# Changing a nanobody against a Myxococcia carrier domain-containing protein

The target, a carrier domain-containing protein from Myxococcia: MIDPVTLSWYTMSTSKTKTNETDSPLLIMVEHMDRDQTIQKIKEIIAETSKLGINADEVGDEPNVVTRLGLQSTQILEITVELENEFGIEFEDTEITEELWTSVGSLADGITAKKG

The starting nanobody, numbered sequentially along its chain: QVQLVETGGGLVQAGGSLRLSCATSGFTGGIAIMGWYRQAPGKERELVASISFRGSINYADSVKGRFTISRDNAKNTISLEMNSLKPDDTAVYYCNIRDLFNPGDNNWGQGTQVTVSS

Structure prediction before any mutation:
Amino acid sequence: MIDPVTLSWYTMSTSKTKTNETDSPLLIMVEHMDRDQTIQKIKEIIAETSKLGINADEVGDEPNVVTRLGLQSTQILEITVELENEFGIEFEDTEITEELWTSVGSLADGITAKKG
Amino acid sequence: QVQLVETGGGLVQAGGSLRLSCATSGFTGGIAIMGWYRQAPGKERELVASISFRGSINYADSVKGRFTISRDNAKNTISLEMNSLKPDDTAVYYCNIRDLFNPGDNNWGQGTQVTVSS
């Protein structure tokens, strides 16, 4: 039997290694993404879901992301659904606003607030 | 420019029913909350029922089980079916569209009077 110290070390060394599902430190590490990782995933989802023929880097960090990319209401809703699915959250309808959608940064902050 | 016209108000006895209708024009769709509000004399305007762009419906506690909001996108109308009316339901009823991506665009109709006699 692998001793507890060795198993604990193994679960802390990488977030991509398949590990003990009941390990509280591993669950925290697997589910916790920093803001930059969240922003990168949001950009990937926008690029893929919008079907604008752009890559994640072309989404950009600048404000006014909806206007800059020419996103229509249907695309905004589709992207919002994909963000909810990816991050395991559900926005209230009143939260899906211009303020939330100001930038990929504001989207990331909104997602983080919902994950509490 | 968005225009909202309420119809269907009137005088009704307690226990009776009315159906309000709101004809909408100039609203091209989008991320919006549509609904009915009411204002009784000397009181603040209050939410009665709302329906979101995703179809989520909310009712004031005072009207749950008695009122039903619906939307017909083909006819650009929002309706409020009011059953088991009470004197406390007496108010001017307003249709509203709140555009969540244009926060300065909070559009109201002229209102329709509902009077419930005891």
């Amino acid at each position: 039997m692998i001793d507890p110290v060795t198993l604990s070390w193994y679960t802390m060394s990488t977030s991509k290694t398949k590990t003990n599902e009941t390990d509280s430190p591993l669950l925290i590490m697997v589910e916790h993404m920093d803001r930059d990782q969240t922003i990168q995933k949001i950009k990937e989802i926008i690029a893929e879901t919008s079907k604008l023929g752009i890559n994640a880097d072309e989404v950009g960090d600048e404000p006014n992301v909806v206007t800059r990319l020419g996103l229509q209401s249907t695309q905004i809703l589709e992207i919002t659904v994909e963000l909810e699915n990816e991050f395991g959250i559900e926005f209230e309808d009143t939260e899906i606003t211009e303020e939330l959608w100001t930038s990929v940064g504001s989207l990331a902050d909104g997602i983080t607030a919902k994950k509490g | 420019q968005v225009q909202l016209v309420e119809t269907g108000g009137g005088l009704v006895q307690a226990g009776g029913s009315l159906r309000l209708s709101c004809a909408t024009s100039g609203f091209t769709g989008g991320i919006a909350i549509m609904g009915w509000y009411r204002q009784a004399p000397g009181k603040e305007r209050e939410l009665v029922a709302s329906i979101s762009f995703r179809g989520s419906i909310n009712y004031a506690d005072s009207v749950k089980g008695r009122f039903t909001i619906s939307r017909d996108n083909a006819k650009n109308t929002i309706s409020l079916e009011m059953n088991s009316l009470k004197p406390d339901d007496t108010a001017v009823y307003y249709c509203n569209i709140r555009d969540l991506f244009n926060p300065g665009d909070n559009n109201w109709g002229q209102g329709t009077q509902v009077t419930v006699s005891s």

Every structure and binding outcome here is a computational prediction, not a measurement.

## Step 1: Ile33Thr/Phe53Ile/Ser56Thr

What happens with three β-branched replacements? The nanobody's Ile33, in CDR1, rests against target Thr94. In CDR2, Phe53 lies against target Leu77, Asp93 and Ile96, while Ser56 grazes Asp93.

Result: Predicted affinity decreases sharply from the starting design, which remains the current lead. No reliable pose emerges. Lost nonpolar surface at 33 or 53 is a plausible cause.

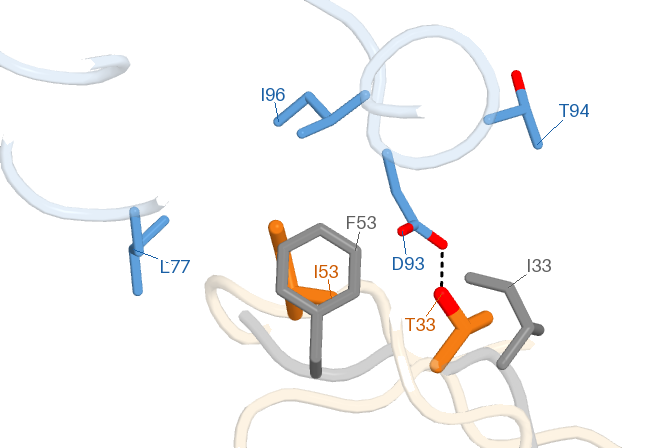
Phe53Ile and Ile33Thr near target Leu77, Asp93, Thr94 and Ile96, with old side chains gray, new ones orange and target residues blue. The close-ups each come from a single predicted structure, whose polar contacts are dashed; the description keeps to bonds found in a majority of the models.

## Step 2: Phe53Ile/Arg98Lys

How does Phe53Ile fare with a different partner? It removes the ring beside target Leu77 and Ile96, while Arg98Lys alters a CDR3 residue that only brushes target Thr94.

Result: The variant ranks worse, and its placement is uncertain. Isoleucine may not cover what the ring does, though the lysine could also contribute.

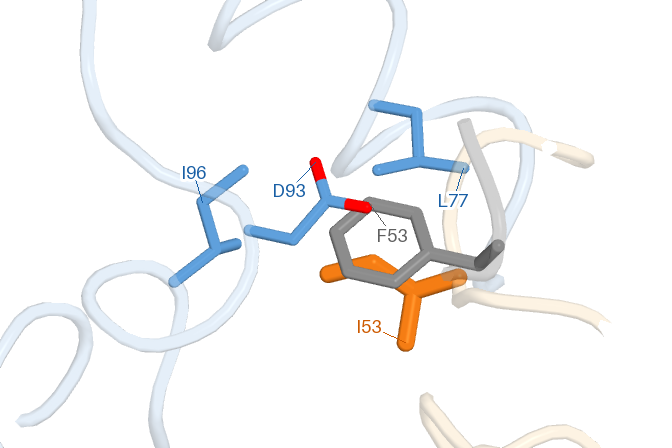
Phe53Ile beside target Leu77, Asp93 and Ile96.

## Step 3: Phe53Asn/Arg54Tyr

What if CDR2 trades its ring for an amide and its arginine for a ring? Phe53 meets target Leu77 and Ile96. Arg54 forms salt bridges with target Glu84 and Asp93 and hydrogen-bonds to the backbone of target Phe91.

Result: The pair is computed to be strongly unfavorable, with no dependable pose. Asparagine probably suits the nonpolar patch poorly, and tyrosine cannot form salt bridges.

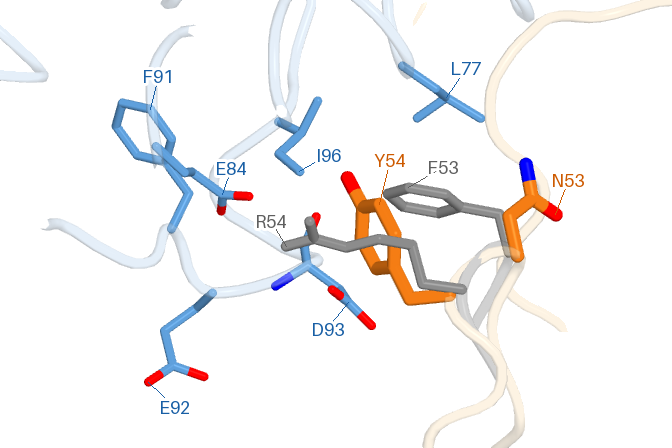
Arg54Tyr and Phe53Asn laid onto the lead's pose, near target Leu77, Glu84, Phe91, Asp93 and Ile96.

## Step 4: Ile33Thr/Pro103Val

What do these changes do with CDR2 untouched? Ile33 contacts target Thr94, and Pro103, in CDR3, lies just within reach of target Glu98.

Result: This design is far inferior by the score and cannot be placed confidently. Threonine may weaken the Thr94 contact, or losing proline may loosen CDR3.

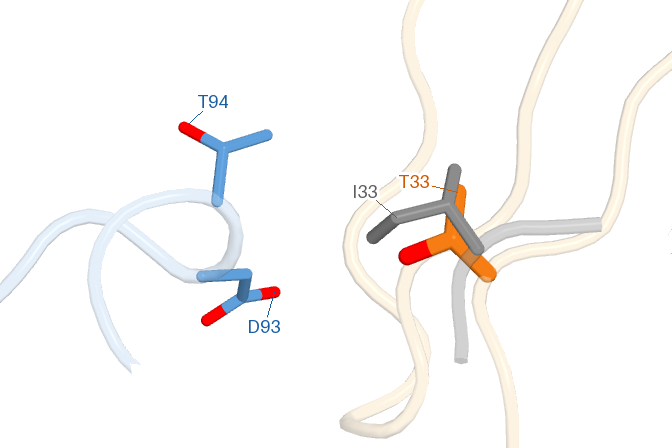
Ile33Thr laid onto the lead's pose, beside target Asp93 and Thr94.

## Step 5: Ser52Arg/Phe53Pro/Arg54Gly

Can CDR2 carry its positive charge two positions earlier? Ser52 hydrogen-bonds to target Asp93, Phe53 covers target Leu77 and Ile96, and Arg54 pairs with target Glu84 and Asp93.

Result: The predicted effect is strongly negative, leaving no trustworthy pose. Ring and salt-bridging residue are replaced together, and proline and glycine may also reshape the loop.

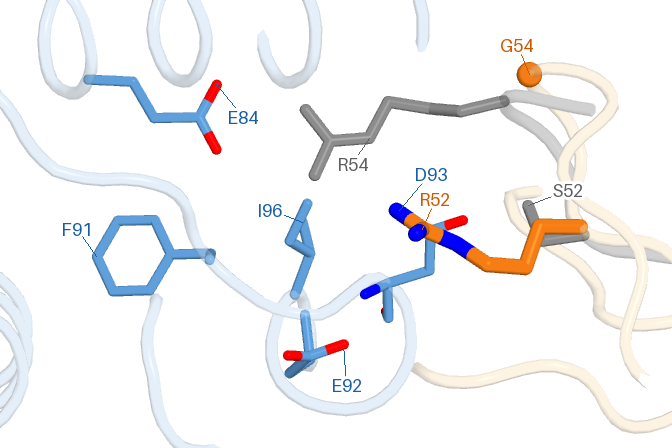
Arg54Gly and Ser52Arg laid onto the lead's pose, near target Glu84, Phe91, Asp93 and Ile96.

## Step 6: Ser52His

What does a larger polar residue do at 52? The serine sits against target Asp93 and hydrogen-bonds to it.

Result: Predicted affinity increases, and this becomes the current lead. His52 touches Asp93 without the hydrogen bond, and Arg54 loses its salt bridge there. However, the nanobody's Ser56 now bonds to Asp93, and Ile31 gains a backbone hydrogen bond with target Ser73. The benefit seems to come from this wider rearrangement.

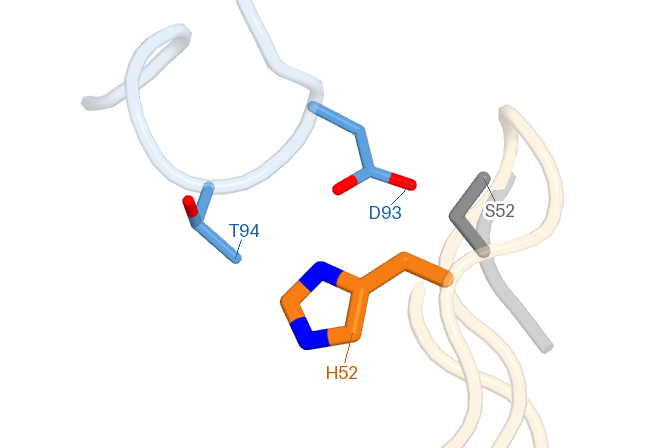
Ser52His beside target Asp93 and Thr94.

## Step 7: His52Ser/Phe101Leu/Gly104Ala

What if serine returns alongside two CDR3 changes? His52 leans on target Asp93, and Phe101 spans target Val66, Ile76, Thr97, Glu98 and Trp101. Gly104 makes no lasting contact.

Result: The combination ranks worse, so the His52 design stays. Ser52 and Arg54 recover their bonds to Asp93, and Leu100 pairs with the backbone of target Glu98, but step 6's new hydrogen bonds vanish. Leu101 gives up Val66 and Glu98, and Ala104 stays clear of the target. Any of the three changes could be responsible.

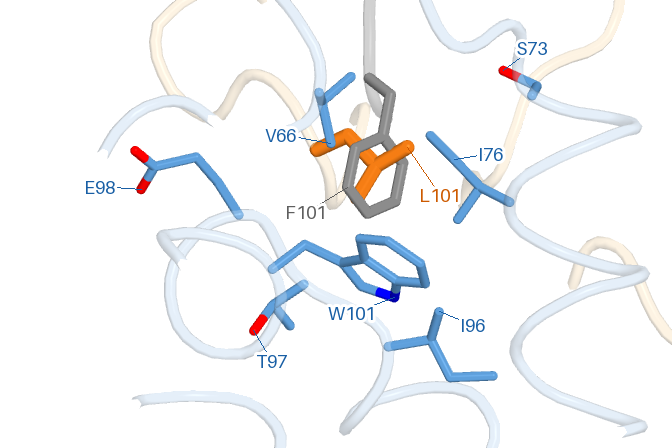
Phe101Leu among target Val66, Ile76, Thr97, Glu98 and Trp101.

## Step 8: Phe101Ile

How does isoleucine alone do at 101? It replaces the ring that reaches from target Val66 and Ile76 to Thr97, Glu98 and Trp101.

Result: The change is computed to be highly unfavorable, and the pose becomes unreliable. This particular lead may depend on the ring's broad reach.

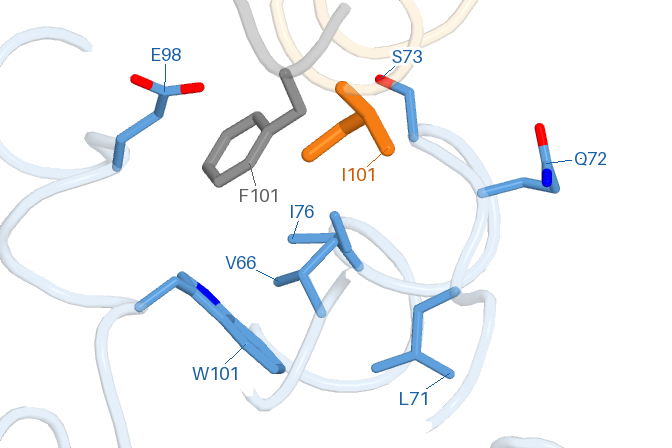
Phe101Ile laid onto the lead's pose, near target Val66, Ile76, Glu98 and Trp101.

## Step 9: Gly30Val/His52Ser/Phe101Leu

What if His52Ser and Phe101Leu come with a CDR1 change? Gly30 only skims target Ser73 and Thr74. His52 rests on target Asp93, and Phe101 covers the patch around target Ile76 and Thr97.

Result: This design is far superior by the score, and all three changes enter the current lead. Val30 nestles against Ser73 and makes a backbone hydrogen bond with it. Leu101 keeps Ile76 and Thr97. Ser52 and Arg54 bond to Asp93 again as Ser56 lets go, and Leu100 meets Thr97 and the backbone of target Glu98.

This differs from step 7's variant only in having Val30 and keeping Gly104. The new CDR1 contact is an appealing explanation, but avoiding Ala104 may matter too.

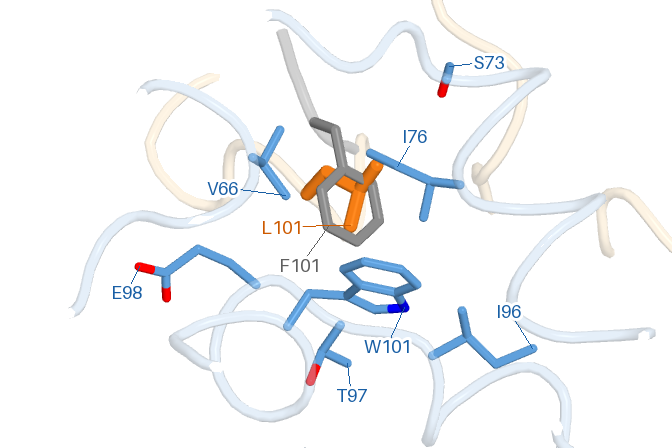
Phe101Leu near target Val66, Ile76, Thr97, Glu98 and Trp101.

## Step 10: Ser52His

What does histidine do with Val30 and Leu101 in place? It again replaces a serine hydrogen-bonded to target Asp93.

Result: Predicted affinity drops steeply, and no convincing pose remains. The same change helped in step 6, so its effect depends on the other loops. Perhaps the rearrangement seen then conflicts with the new CDR1 or CDR3.

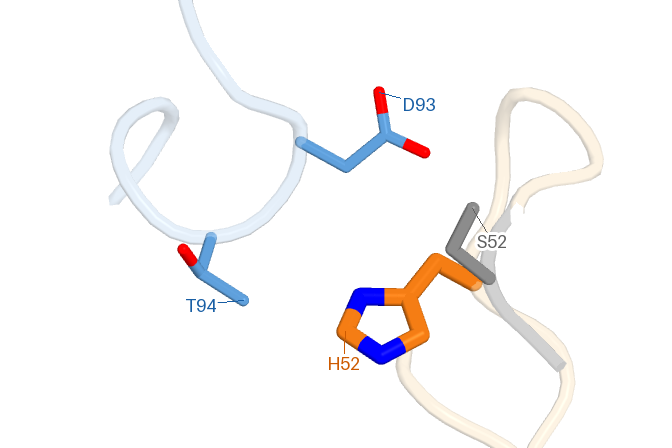
Ser52His next to target Asp93 and Thr94.

## Step 11: Ile31Val/Leu100Ala

What comes of trimming two nonpolar side chains? Ile31 sits against target Ile76, Leu77 and Ile96. Leu100 touches target Thr97 and hydrogen-bonds, backbone to backbone, with target Glu98.

Result: The variant ranks much worse and lacks a credible pose. Shorter side chains probably leave nonpolar surface uncovered, though neither change is tested alone.

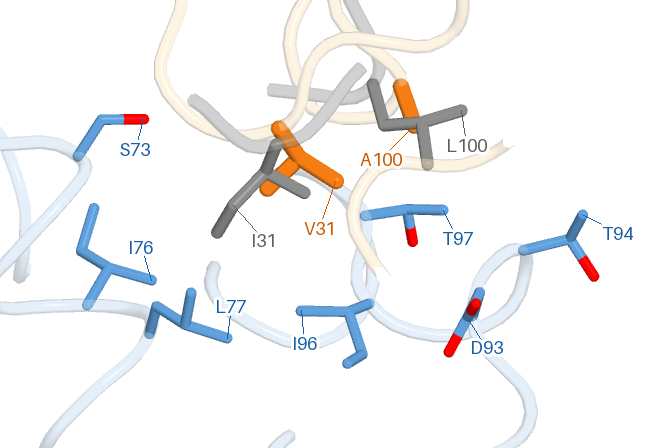
Ile31Val and Leu100Ala laid onto the lead's pose, near target Ile76, Leu77, Ile96 and Thr97.

## Step 12: Gly55Asn/Leu101Ile

How do an added amide and a leucine isomer fare? Gly55, in CDR2, hardly reaches target Asp93, while Leu101 lies on target Ile76 and Thr97.

Result: The predicted effect is roughly neutral, and the current lead stands. Asn55 finds no stable partner, while Ile101 keeps both contacts and adds target Trp101. Isoleucine fared badly in step 8, so tolerance at 101 appears to depend on the surrounding design.

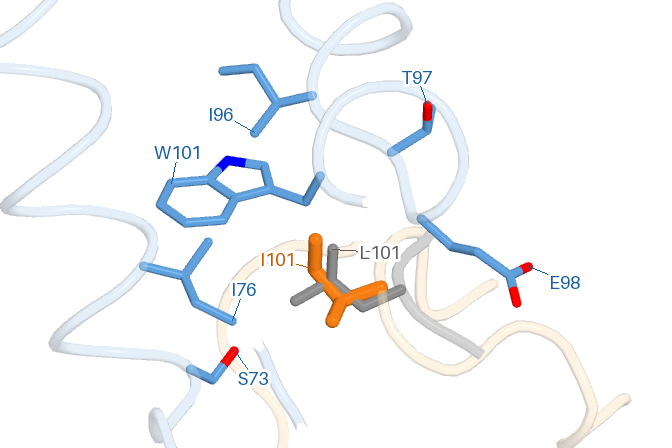
Leu101Ile among target Ile76, Thr97 and Trp101.

## Step 13: Ile33Val/Leu100Pro

What about a shorter residue at 33 and proline at 100? Ile33 now only brushes target Thr94. Leu100 contacts target Thr97 and the backbone of target Glu98.

Result: Predicted affinity decreases greatly, with no reliable placement. Proline lacks a backbone NH and restricts the loop, which could disrupt the pairing with Glu98. Ile33Val may share the blame.

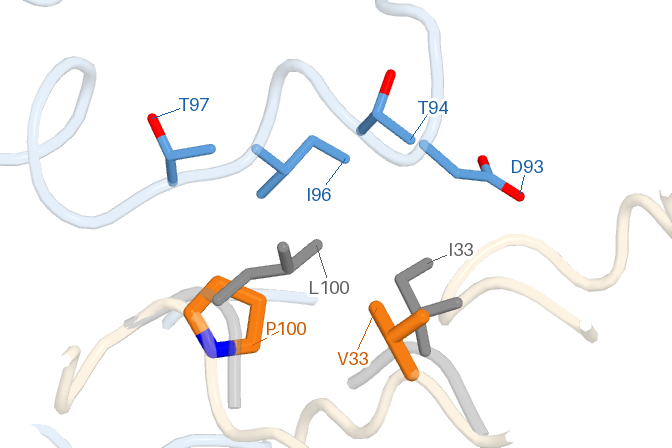
Leu100Pro and Ile33Val laid onto the lead's pose, near target Thr94, Ile96 and Thr97.

## Step 14: Phe53Arg

How does a positive charge do at 53? The phenylalanine touches acidic Asp93 on the target, along with nonpolar Leu77 and Ile96.

Result: This single change is computed to be very unfavorable, and the pose is uncertain. The position apparently needs a broad nonpolar face more than a charge partner, consistent with the poor showing of designs carrying isoleucine, asparagine or proline here.

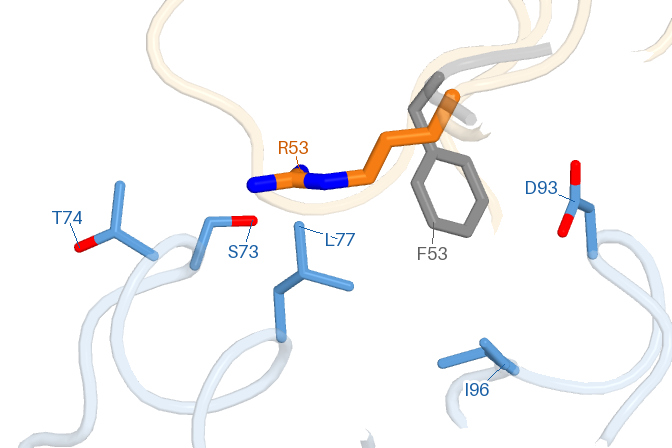
Phe53Arg laid onto the lead's pose, near target Leu77, Asp93 and Ile96.

## Step 15: Gly29Tyr/Phe53Arg/Leu100Lys

What happens when Phe53Arg comes with changes in both other loops? Gly29, in CDR1, grazes target Ser73. Phe53 covers target Leu77 and Ile96, and Leu100 meets target Thr97 and Glu98.

Result: The design is far inferior by the score, again without a dependable pose. Phe53Arg alone could account for that, so little can be inferred about its companions.

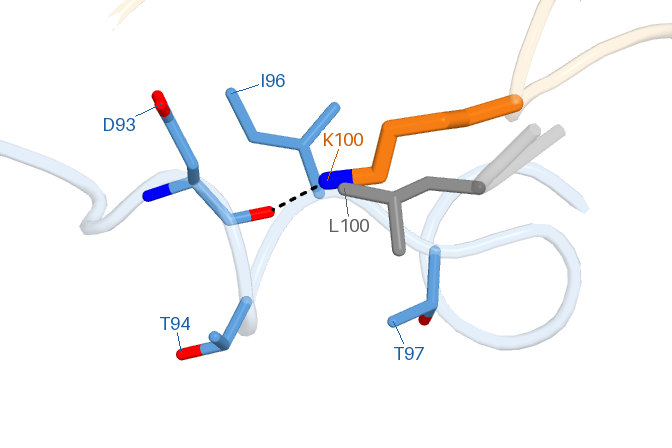
Leu100Lys near target Asp93, Thr94, Ile96 and Thr97.

## Step 16: Gly29Ser/Ser52Glu

What about serine at 29 and an acid at 52? Gly29 sits at the edge of target Ser73, and Ser52 hydrogen-bonds to target Asp93.

Result: The pair ranks better and becomes the current lead. Ser29 still only skims Ser73, while Glu52 lies against Asp93, a like charge that should repel it. Elsewhere, Phe53 and Arg54 gain backbone hydrogen bonds with Asp93, Val30 reaches target Thr74, and Leu100 slips off target Thr97. These adjustments may outweigh the repulsion, but the contacts do not show which change helps.

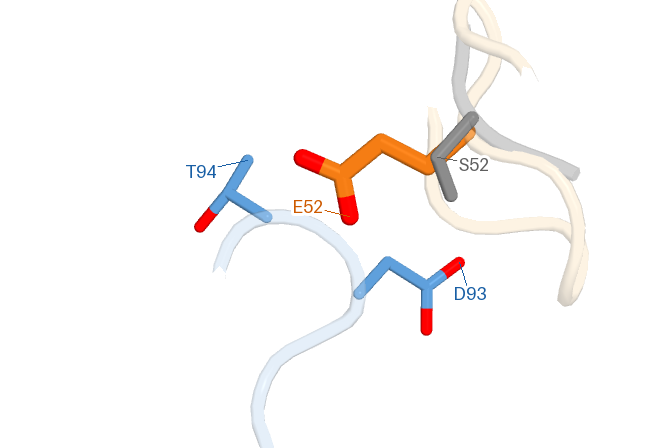
Ser52Glu beside target Asp93 and Thr94.

## The resulting design

The best design carries Gly29Ser/Gly30Val/Ser52Glu/Phe101Leu. It ranks far better than the start, and its interface is predicted with confidence.

Its sequence: QVQLVETGGGLVQAGGSLRLSCATSGFTSVIAIMGWYRQAPGKERELVASIEFRGSINYADSVKGRFTISRDNAKNTISLEMNSLKPDDTAVYYCNIRDLLNPGDNNWGQGTQVTVSS

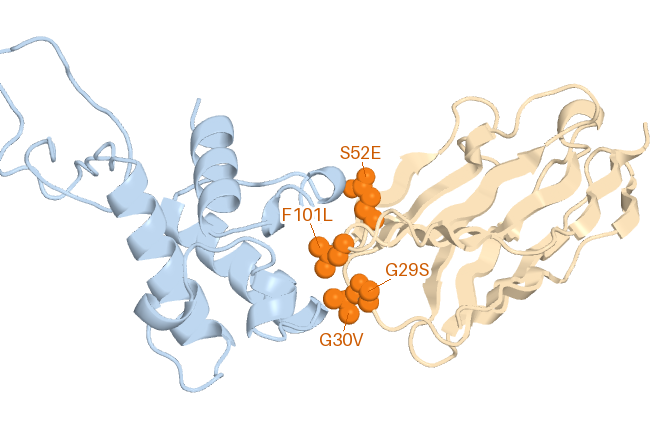
The final complex, with the target pale blue, the nanobody pale orange and side chains that differ from the start as orange spheres.

## What this target wants from a binder

The predictions favor nonpolar coverage of target Ile76, Leu77 and Ile96, supplied by the nanobody's Ile31 and Phe53. The ring at 53 has the clearest support, since every design replacing it ranks worse. Beside it, they favor Arg54, whose positive charge meets target Glu84 and Asp93, although it is never changed alone.

In CDR1, the best designs place Val30 against target Ser73. In CDR3, they keep Leu100 paired with the backbone of target Glu98, and a nonpolar residue at 101 against target Ile76 and Thr97. Leucine serves there, while isoleucine is tolerated in only one of the settings tried.

Position 52, facing target Asp93, accepts serine, histidine or glutamate depending on the rest of the nanobody, so it needs rechecking whenever other loops change.

The predictions argue most directly against arginine at 53. They also discourage shrinking Ile31 or Ile33, removing Arg54, and putting alanine, proline or lysine at 100, though that evidence comes only from combined changes.